The target was a C-type lysozyme inhibitor domain-containing protein from Catellatospora, and the binder was an antibody Fv, a paired VH and VL. The site posed a mixed chemical problem. It was mostly strand, with acidic and basic side chains set close together, a few aromatic and small residues between them, and exposed backbone at the strand edges. A binder had to answer charges of both signs while still finding something greasy to rest on.

All structures and binding effects described here were computed, not measured, and would need experiments to confirm them.

Target sequence: MPTTEPVIADRLMLVSMLTVGDYAIELSETVMVRPGQRHWVEGSTFYVQSPDGRTRAVDGSAYPICRR
Starting binder, VH and VL: VH: QVQLQESGPGLVKPSETLSLTCTVSGFSISSSRWSWIRQPPGKGLEWIGYIKGSRTINFHSPLKSRVTISVDTSKNQFSLKLSSVTAADTAVYYCAKADKVPRRRLSLQLKIAYWGQGTLVTVSS VL: DIQMTQSPSSLSASVGDRVTITCRASENIGYALAWYQQKQGKAPKLLLYAADRLADGVPSRFSGSGSGTDYTLTISSLQPEDFATYFCQHLYETPYTFGQGTKLEIK

The two are predicted to dock like this:
Amino acid sequence: MPTTEPVIADRLMLVSMLTVGDYAIELSETVMVRPGQRHWVEGSTFYVQSPDGRTRAVDGSAYPICRR
Amino acid sequence: QVQLQESGPGLVKPSETLSLTCTVSGFSISSSRWSWIRQPPGKGLEWIGYIKGSRTINFHSPLKSRVTISVDTSKNQFSLKLSSVTAADTAVYYCAKADKVPRRRLSLQLKIAYWGQGTLVTVSS
Amino acid sequence: DIQMTQSPSSLSASVGDRVTITCRASENIGYALAWYQQKQGKAPKLLLYAADRLADGVPSRFSGSGSGTDYTLTISSLQPEDFATYFCQHLYETPYTFGQGTKLEIK
């Protein structure tokens, strides 16, 4: 499972599913990512980190992307 | 089965670096989350941080800049370094394994079921 | 950081009593709550995780409940070996802070 580079959000985001390589990752809940928070994926886990270092991990289920 | 054992010097001088190693047996250190927790004598528990793979995740705020957690996969060990220690860093230090449990309602659910026996580190001249 | 406040700080009880200890989080922690027992000179022992799941080898007289910010540990019939200090801990987001502890003493 791939790891993504950390990204700093520049706007409010609500994330419930995301694509990493050839996989779709469905998060176990919708996660609010606020501007200035850093986020990334490791395996099927979505991480959100505040500038002060507080970090939340949200599990997901990874599925191969269905083409067509 | 899974066993964790802390080791390192029991006495550290002020301003020096506290260095502890946790030796893990019965489980590969390359999997799971490996934590450090401390307890000053007669006081409560304080979570320090954990490492998963090569990535260190978060620290108690006052310790953040002084803490390094690292892994040596060839020895199946993980380590804590705490720089610039003072008497306030005197505590029993525990290593522990945090495991993912099946999701039930929300985000990542963890449990910390395996603890080392703890090692007292005293910071004194 | 999420603060965990335990109540009471200490408690005296007799063998056979029903004991309740509460833990309040400063924010919703989504059932990400563990309870530990610690006897003097020993490492903490996990009792419950995910708010209400019993850890392996823990007697069924221990139970957990709660949601959101308010959580409870119950010992249905206190035994002599249950005299210890009890801690809650949230595992919702780092730092995974502990409550200040509840000392349970024999009356």

Numbering was sequential along each chain. Binder residues carry the prefix H: or L:, and residues without a prefix belong to the target. The acids at the site were E29, E42, D52 and D59, the bases R54 and R56, and the aromatics W40 and Y47. In the starting model the heavy chain covered W40, Y47, E29 and D59, while the light-chain CDR3 sat over R54, T55 and R56.

The first variant carried L:E93Y. L:E93, in CDR-L3, formed a salt bridge with R54 and packed against R56. Incorporating L:E93Y was predicted to reduce affinity sharply. The model could not place the new tyrosine with confidence, so no replacement contacts could be read. A likely reason is charge: tyrosine is neutral and cannot pair with R54 as glutamate did. The starting design was kept.

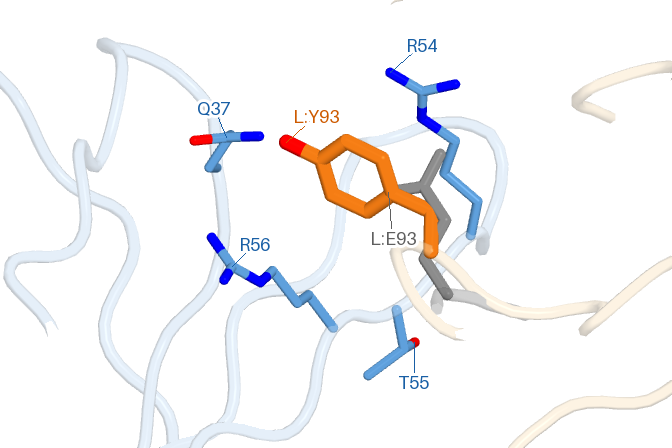
Close-up of L:E93Y, with the old side chain in gray, the new one in orange and target residues Q37, R54, T55 and R56 in blue. Dashes in these pictures mark polar contacts in a single prediction; the description keeps to bonds found in a majority of the models.

The next variant joined H:R33T + H:S107R. H:R33, in CDR-H1, hydrogen-bonded to Y47, and H:S107, in CDR-H3, packed against V58. Relative to the best design so far, the pair was predicted to be detrimental to binding. Neither new side chain had a trustworthy position. Threonine is much shorter than arginine and may not reach Y47, while arginine is far bulkier than serine, but the pair could not be separated. The starting design stayed in place.

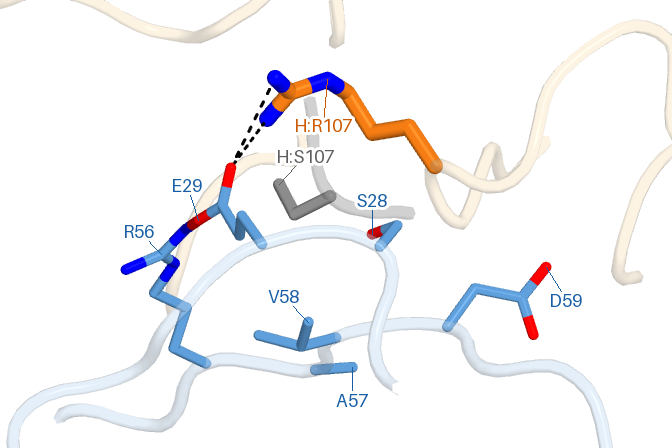
Close-up of H:S107R, with target residues S28, E29, R56, A57, V58 and D59.

L:T94Q came next. L:T94 held T55 through a backbone-to-backbone hydrogen bond, and its side chain also hydrogen-bonded to the T55 backbone. Given L:T94Q, the model expected binding that was strongly diminished. The glutamine had no reliable placement. It is polar too, but longer than threonine, and its extra length probably suited this close contact poorly. The mutation was dropped.

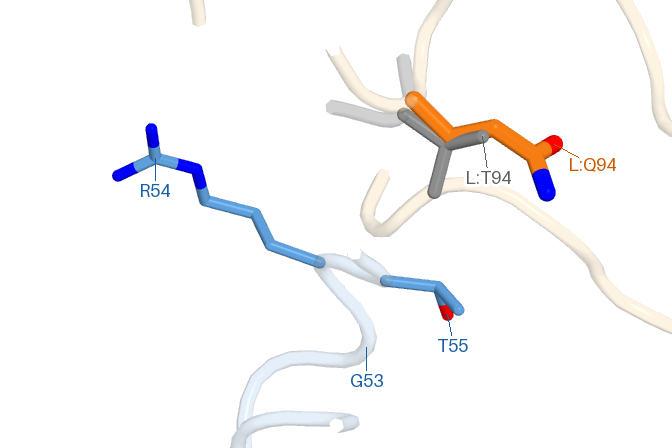
Close-up of L:T94Q, with target residues G53, R54 and T55.

H:L108F changed a CDR-H3 leucine that packed on A57 and D59. The variant's predicted affinity for the target increased. The phenylalanine kept both of those neighbors and added T45. Its larger, aromatic surface plausibly covered more of this patch. H:L108F was carried forward, making this the best design so far.

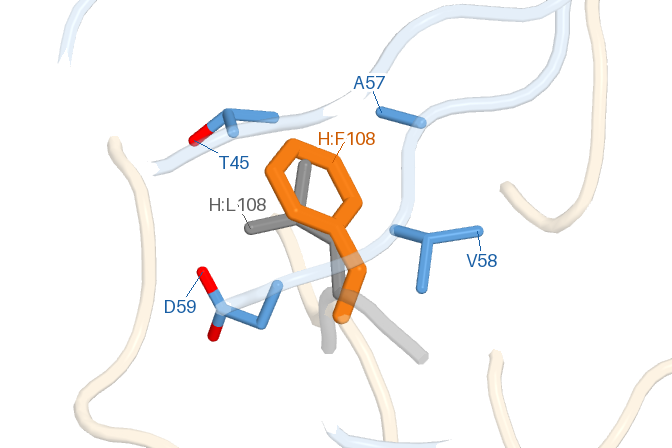
Close-up of H:L108F, with target residues T45, A57, V58 and D59.

L:T94N returned to the light-chain threonine, which still paired with T55 through its backbone and its side chain. According to the prediction, L:T94N made the binder much worse at holding the target. As with glutamine, the new side chain could not be placed confidently. An amide is polar, but it seems not to have stood in for threonine's small hydroxyl group. The best design so far was unchanged.

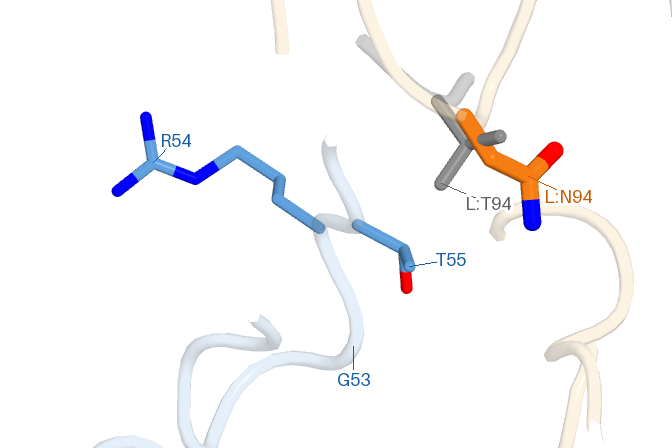
Close-up of L:T94N, with target residues G53, R54 and T55.

H:K100H + H:R104L altered two more CDR-H3 positions. H:K100 made a salt bridge with D59, while H:R104 had no steady contact with the target. Incorporating the pair was predicted to boost affinity. H:H100 hydrogen-bonded to D59 in place of the salt bridge, and H:L104 still touched nothing consistently. The contacts did not explain the gain, since a charge pair had been exchanged for a hydrogen bond, and neither mutation could be credited alone. Both were carried forward with H:L108F.

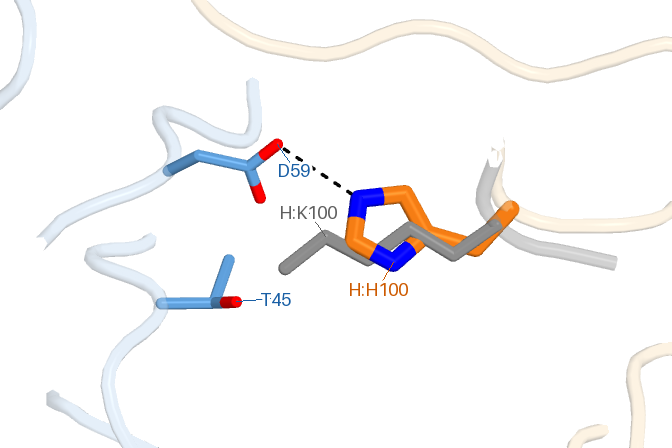
Close-up of H:K100H, with target residues T45 and D59.

H:K52I + H:F108H followed. H:K52, in CDR-H2, formed a salt bridge with E42, and H:F108 packed on T45 and A57. Relative to the best design so far, the combination was predicted to be detrimental to binding. H:I52 made only glancing contact with E42 and Y47. H:H108 stayed against A57 and gained a hydrogen bond to D59, but no longer packed on T45. Isoleucine cannot pair with an acid, and histidine is more polar than phenylalanine. Either change could have contributed, and the variant did not show which. Neither was kept.

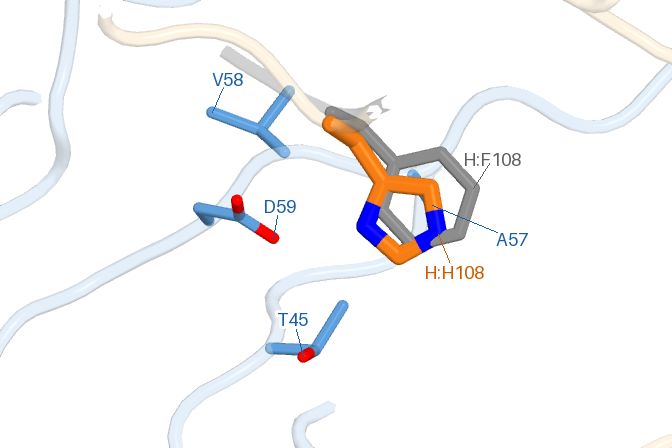
Close-up of H:F108H, with target residues T45, A57, V58 and D59.

H:S107V + L:T94V placed valine on both chains. By this stage H:S107 packed on E29, hydrogen-bonded to R56 and paired backbone-to-backbone with D59. L:T94 kept its backbone and side-chain hydrogen bonds to T55. Given the two mutations, the model expected binding that was greatly diminished. Neither valine had a dependable pose. Valine is close to threonine in size but has no hydroxyl, and it offers none to replace serine's either, so lost hydrogen bonding is a reasonable inference. The share belonging to each site remained unknown, and the best design so far stood.

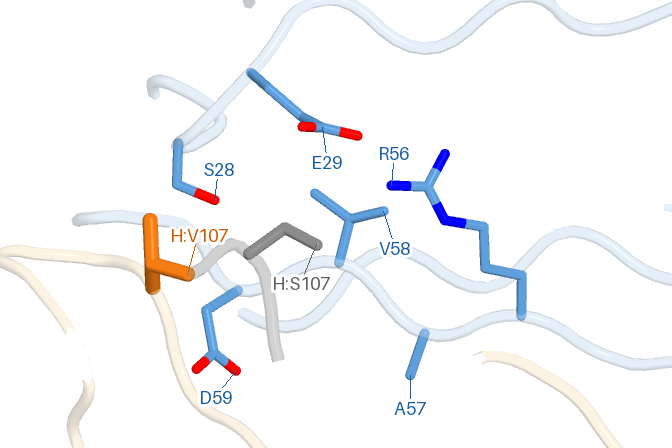
Close-up of H:S107V laid onto the earlier design's pose, with target residues S28, E29, R56, A57, V58 and D59.

H:L106A trimmed a CDR-H3 leucine that made only slight contact with S28. The variant's predicted affinity for the target increased. The alanine itself had no steady contact, while nearby H:H100 now packed on D59 as well as hydrogen-bonding to it. A smaller side chain may have let the loop settle a little differently, though the contacts gave only thin support for that. H:L106A joined H:K100H, H:R104L and H:L108F in the best design so far.

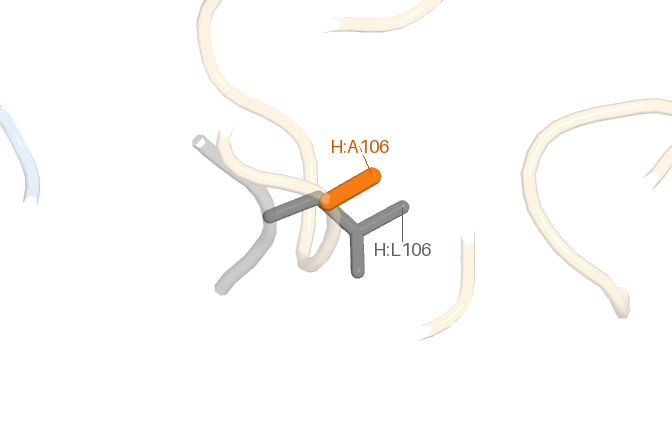
Close-up of H:L106A, where no target residue is close enough to be drawn.

H:R55F changed the CDR-H2 arginine that packed on W40. According to the prediction, H:R55F made the binder worse at holding the target. The phenylalanine lost W40 and only brushed T3 and E42. H:R103 gained a hydrogen bond to S61, which evidently did not compensate. Aromatic character alone did not preserve the contact with W40; the arginine's longer, flexible chain may have suited it better. The arginine was retained.

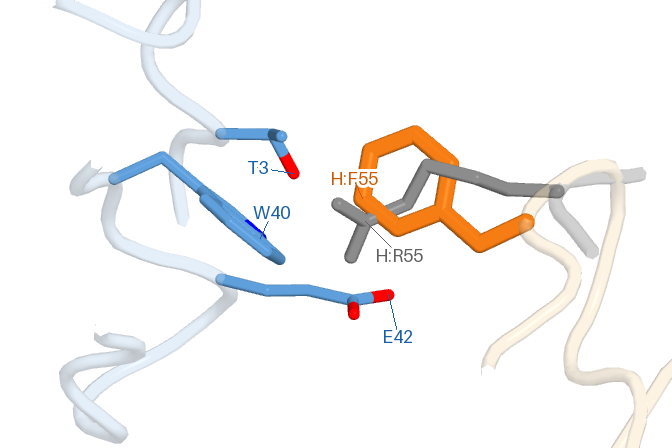
Close-up of H:R55F, with target residues T3, W40 and E42.

H:S107M again changed the CDR-H3 serine, which now hydrogen-bonded to E29 and R56, packed on E29 and kept its backbone pairing with D59. Incorporating H:S107M was predicted to reduce affinity by a large margin. Methionine made only weak contact with S28, E29 and D59. The backbone of H:A106 gained a hydrogen bond to S28 and H:F108 packed on D59, but H:H100 no longer did. Methionine is larger and lacks serine's hydroxyl, which probably cost the polar contacts. The serine remained.

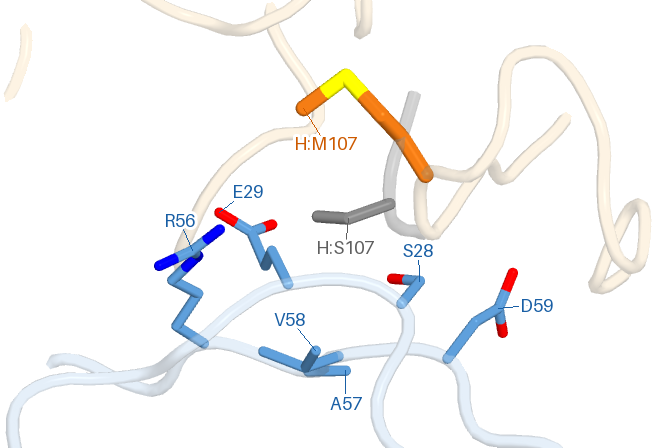
Close-up of H:S107M, with target residues S28, E29, R56, A57, V58 and D59.

H:R55K + H:N58R changed CDR-H2 at two places. H:R55 packed on W40, and H:N58 both packed on and hydrogen-bonded to T55. Relative to the best design so far, the pair was predicted to be detrimental to binding. H:K55 had no steady contact, while H:R58 took over W40 and kept T55. Elsewhere, H:A106 gained a backbone hydrogen bond to S28, but H:S107 lost E29 and H:H100 stopped packing on D59. Covering W40 from the neighboring position was apparently not enough to offset those losses. The two mutations were not separated, and neither was kept.

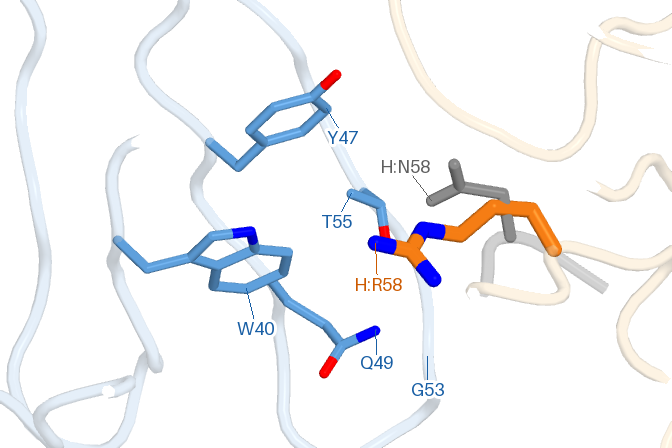
Close-up of H:N58R, with target residues W40, Y47, Q49, G53 and T55.

H:H100R + H:F108Y tested CDR-H3 again. H:H100 hydrogen-bonded to and packed on D59, and H:F108 packed on T45 and A57. Given this pair, the model expected binding that was severely diminished. H:R100 formed a salt bridge with D59 and a hydrogen bond to T45, and H:R103 packed on S28. H:Y108, however, made only marginal contact with D59. Tyrosine is aromatic but more polar than phenylalanine, and the lost packing on T45 and A57 may have outweighed the new charge pair. The best design so far did not change.

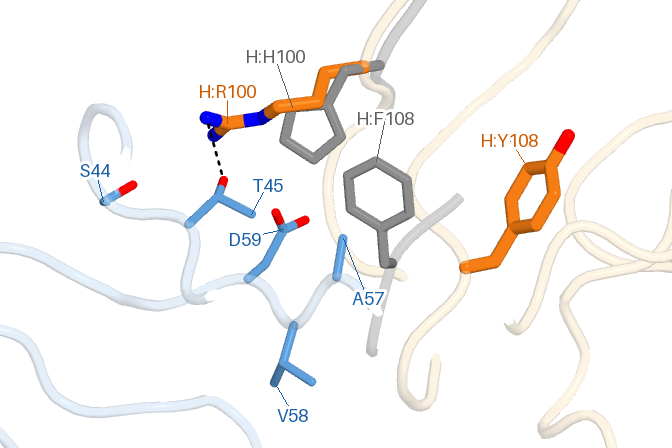
Close-up of H:F108Y and H:H100R, with target residues S44, T45, A57, V58 and D59.

H:K52N addressed the CDR-H2 lysine on its own. H:K52 packed on E42 and formed a salt bridge with it. The variant's predicted affinity for the target was maintained. The asparagine hydrogen-bonded to E42, so a polar link to the acid survived without the positive charge. That may be why the exchange cost little. With no predicted gain, the lysine stayed.

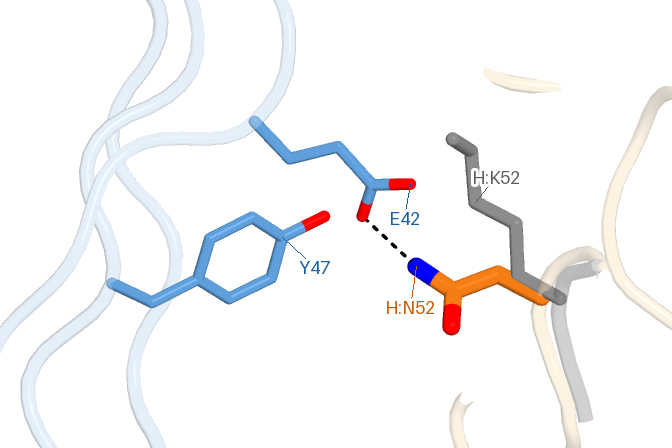
Close-up of H:K52N, with target residues E42 and Y47.

H:F108I replaced the phenylalanine that packed on T45 and A57. According to the prediction, H:F108I made the binder far worse at holding the target. Isoleucine kept A57 but lost T45, while the side chain of L:T94 gained a hydrogen bond to the G53 backbone. Isoleucine is greasy but smaller and not aromatic, so it probably covered less of the patch. The phenylalanine was retained.

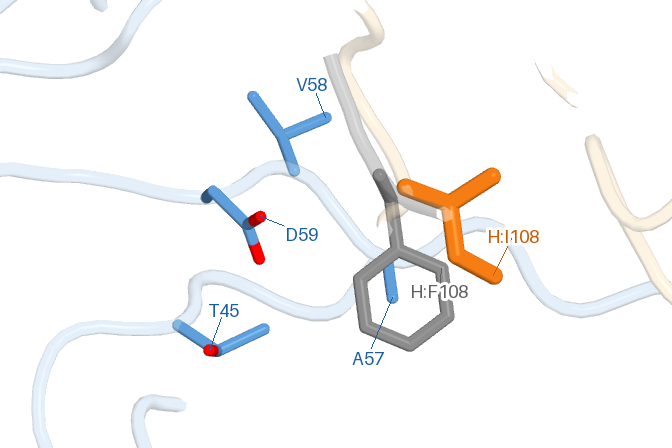
Close-up of H:F108I, with target residues T45, A57, V58 and D59.

L:E93S went back to the light-chain glutamate, which packed on R54 and R56 and formed a salt bridge with R54. Incorporating L:E93S was predicted to reduce affinity heavily. Serine still packed on both arginines but, being neutral, could not replace the charge pair. The modelled pose shifted. L:E27 picked up a salt bridge with R54, while H:R55 lost W40, H:H100 stopped packing on D59 and H:S107 lost its hydrogen bond to E29. The glutamate was kept.

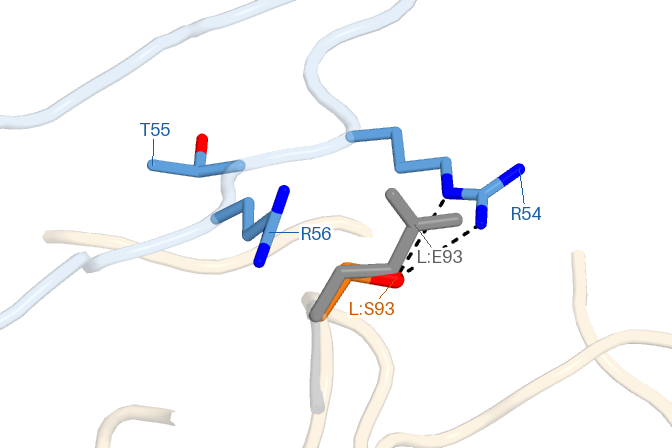
Close-up of L:E93S, with target residues R54, T55 and R56.

H:R103I + L:Y92R affected both chains. H:R103 touched D59 only lightly, whereas L:Y92 packed on and hydrogen-bonded to R56. Relative to the best design so far, the pair was predicted to be strongly detrimental to binding. Neither new side chain was placed reliably. Arginine at L:92 would bring a second positive charge near R56, a plausible source of repulsion, but the contribution of H:R103I was not isolated. Both mutations were set aside.

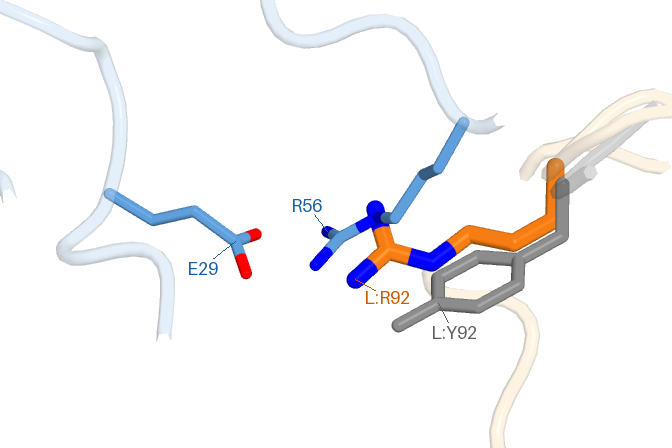
Close-up of L:Y92R laid onto the earlier design's pose, with target residues E29 and R56.

The overall best design was therefore the one carrying H:K100H, H:R104L, H:L106A and H:L108F, predicted to bind far better than the starting antibody.

Final binder, VH and VL: VH: QVQLQESGPGLVKPSETLSLTCTVSGFSISSSRWSWIRQPPGKGLEWIGYIKGSRTINFHSPLKSRVTISVDTSKNQFSLKLSSVTAADTAVYYCAKADHVPRLRASFQLKIAYWGQGTLVTVSS VL: DIQMTQSPSSLSASVGDRVTITCRASENIGYALAWYQQKQGKAPKLLLYAADRLADGVPSRFSGSGSGTDYTLTISSLQPEDFATYFCQHLYETPYTFGQGTKLEIK

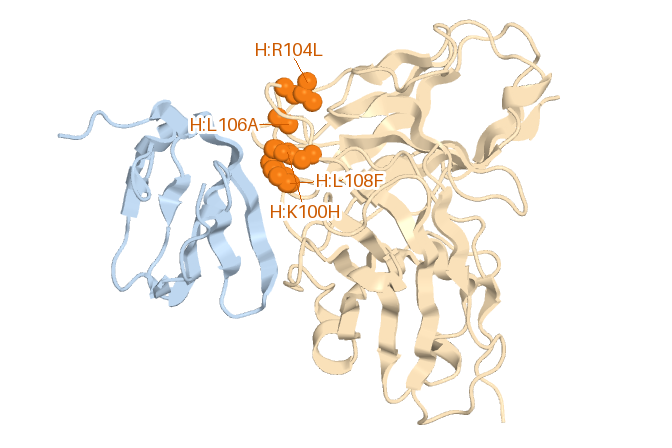
The whole final complex, with the target in pale blue, the binder in pale orange and the side chains that differ from the start as orange spheres.

For this target, the predictions favored a light-chain CDR3 left nearly as it was. L:93 wanted an acid for R54, since tyrosine and serine both fell far short. L:94 wanted threonine: both amides failed alone, and valine failed alongside another change. Tyrosine at L:92 suited R56, and arginine there looked risky, though it was tested only in a pair.

On the heavy chain, H:108 favored phenylalanine against T45 and A57. Leucine and isoleucine were weaker, and histidine and tyrosine appeared only in losing pairs. H:107 favored a small, hydroxyl-bearing serine near E29, R56 and D59; methionine failed alone, arginine and valine in combination. H:55 favored arginine over phenylalanine against W40, with lysine tested only beside another mutation. H:52 needed a polar partner for E42, and lysine or asparagine served about equally. Histidine at H:100 accompanied a gain near D59, but its own share was never isolated, and a salt bridge there did not guarantee better binding. Alanine at H:106 helped despite touching nothing steadily.

The broad lesson was to match the charges at R54 and E42, keep an aromatic ring over T45 and A57, and avoid bulk or lost hydroxyls where small side chains sit close to the strands.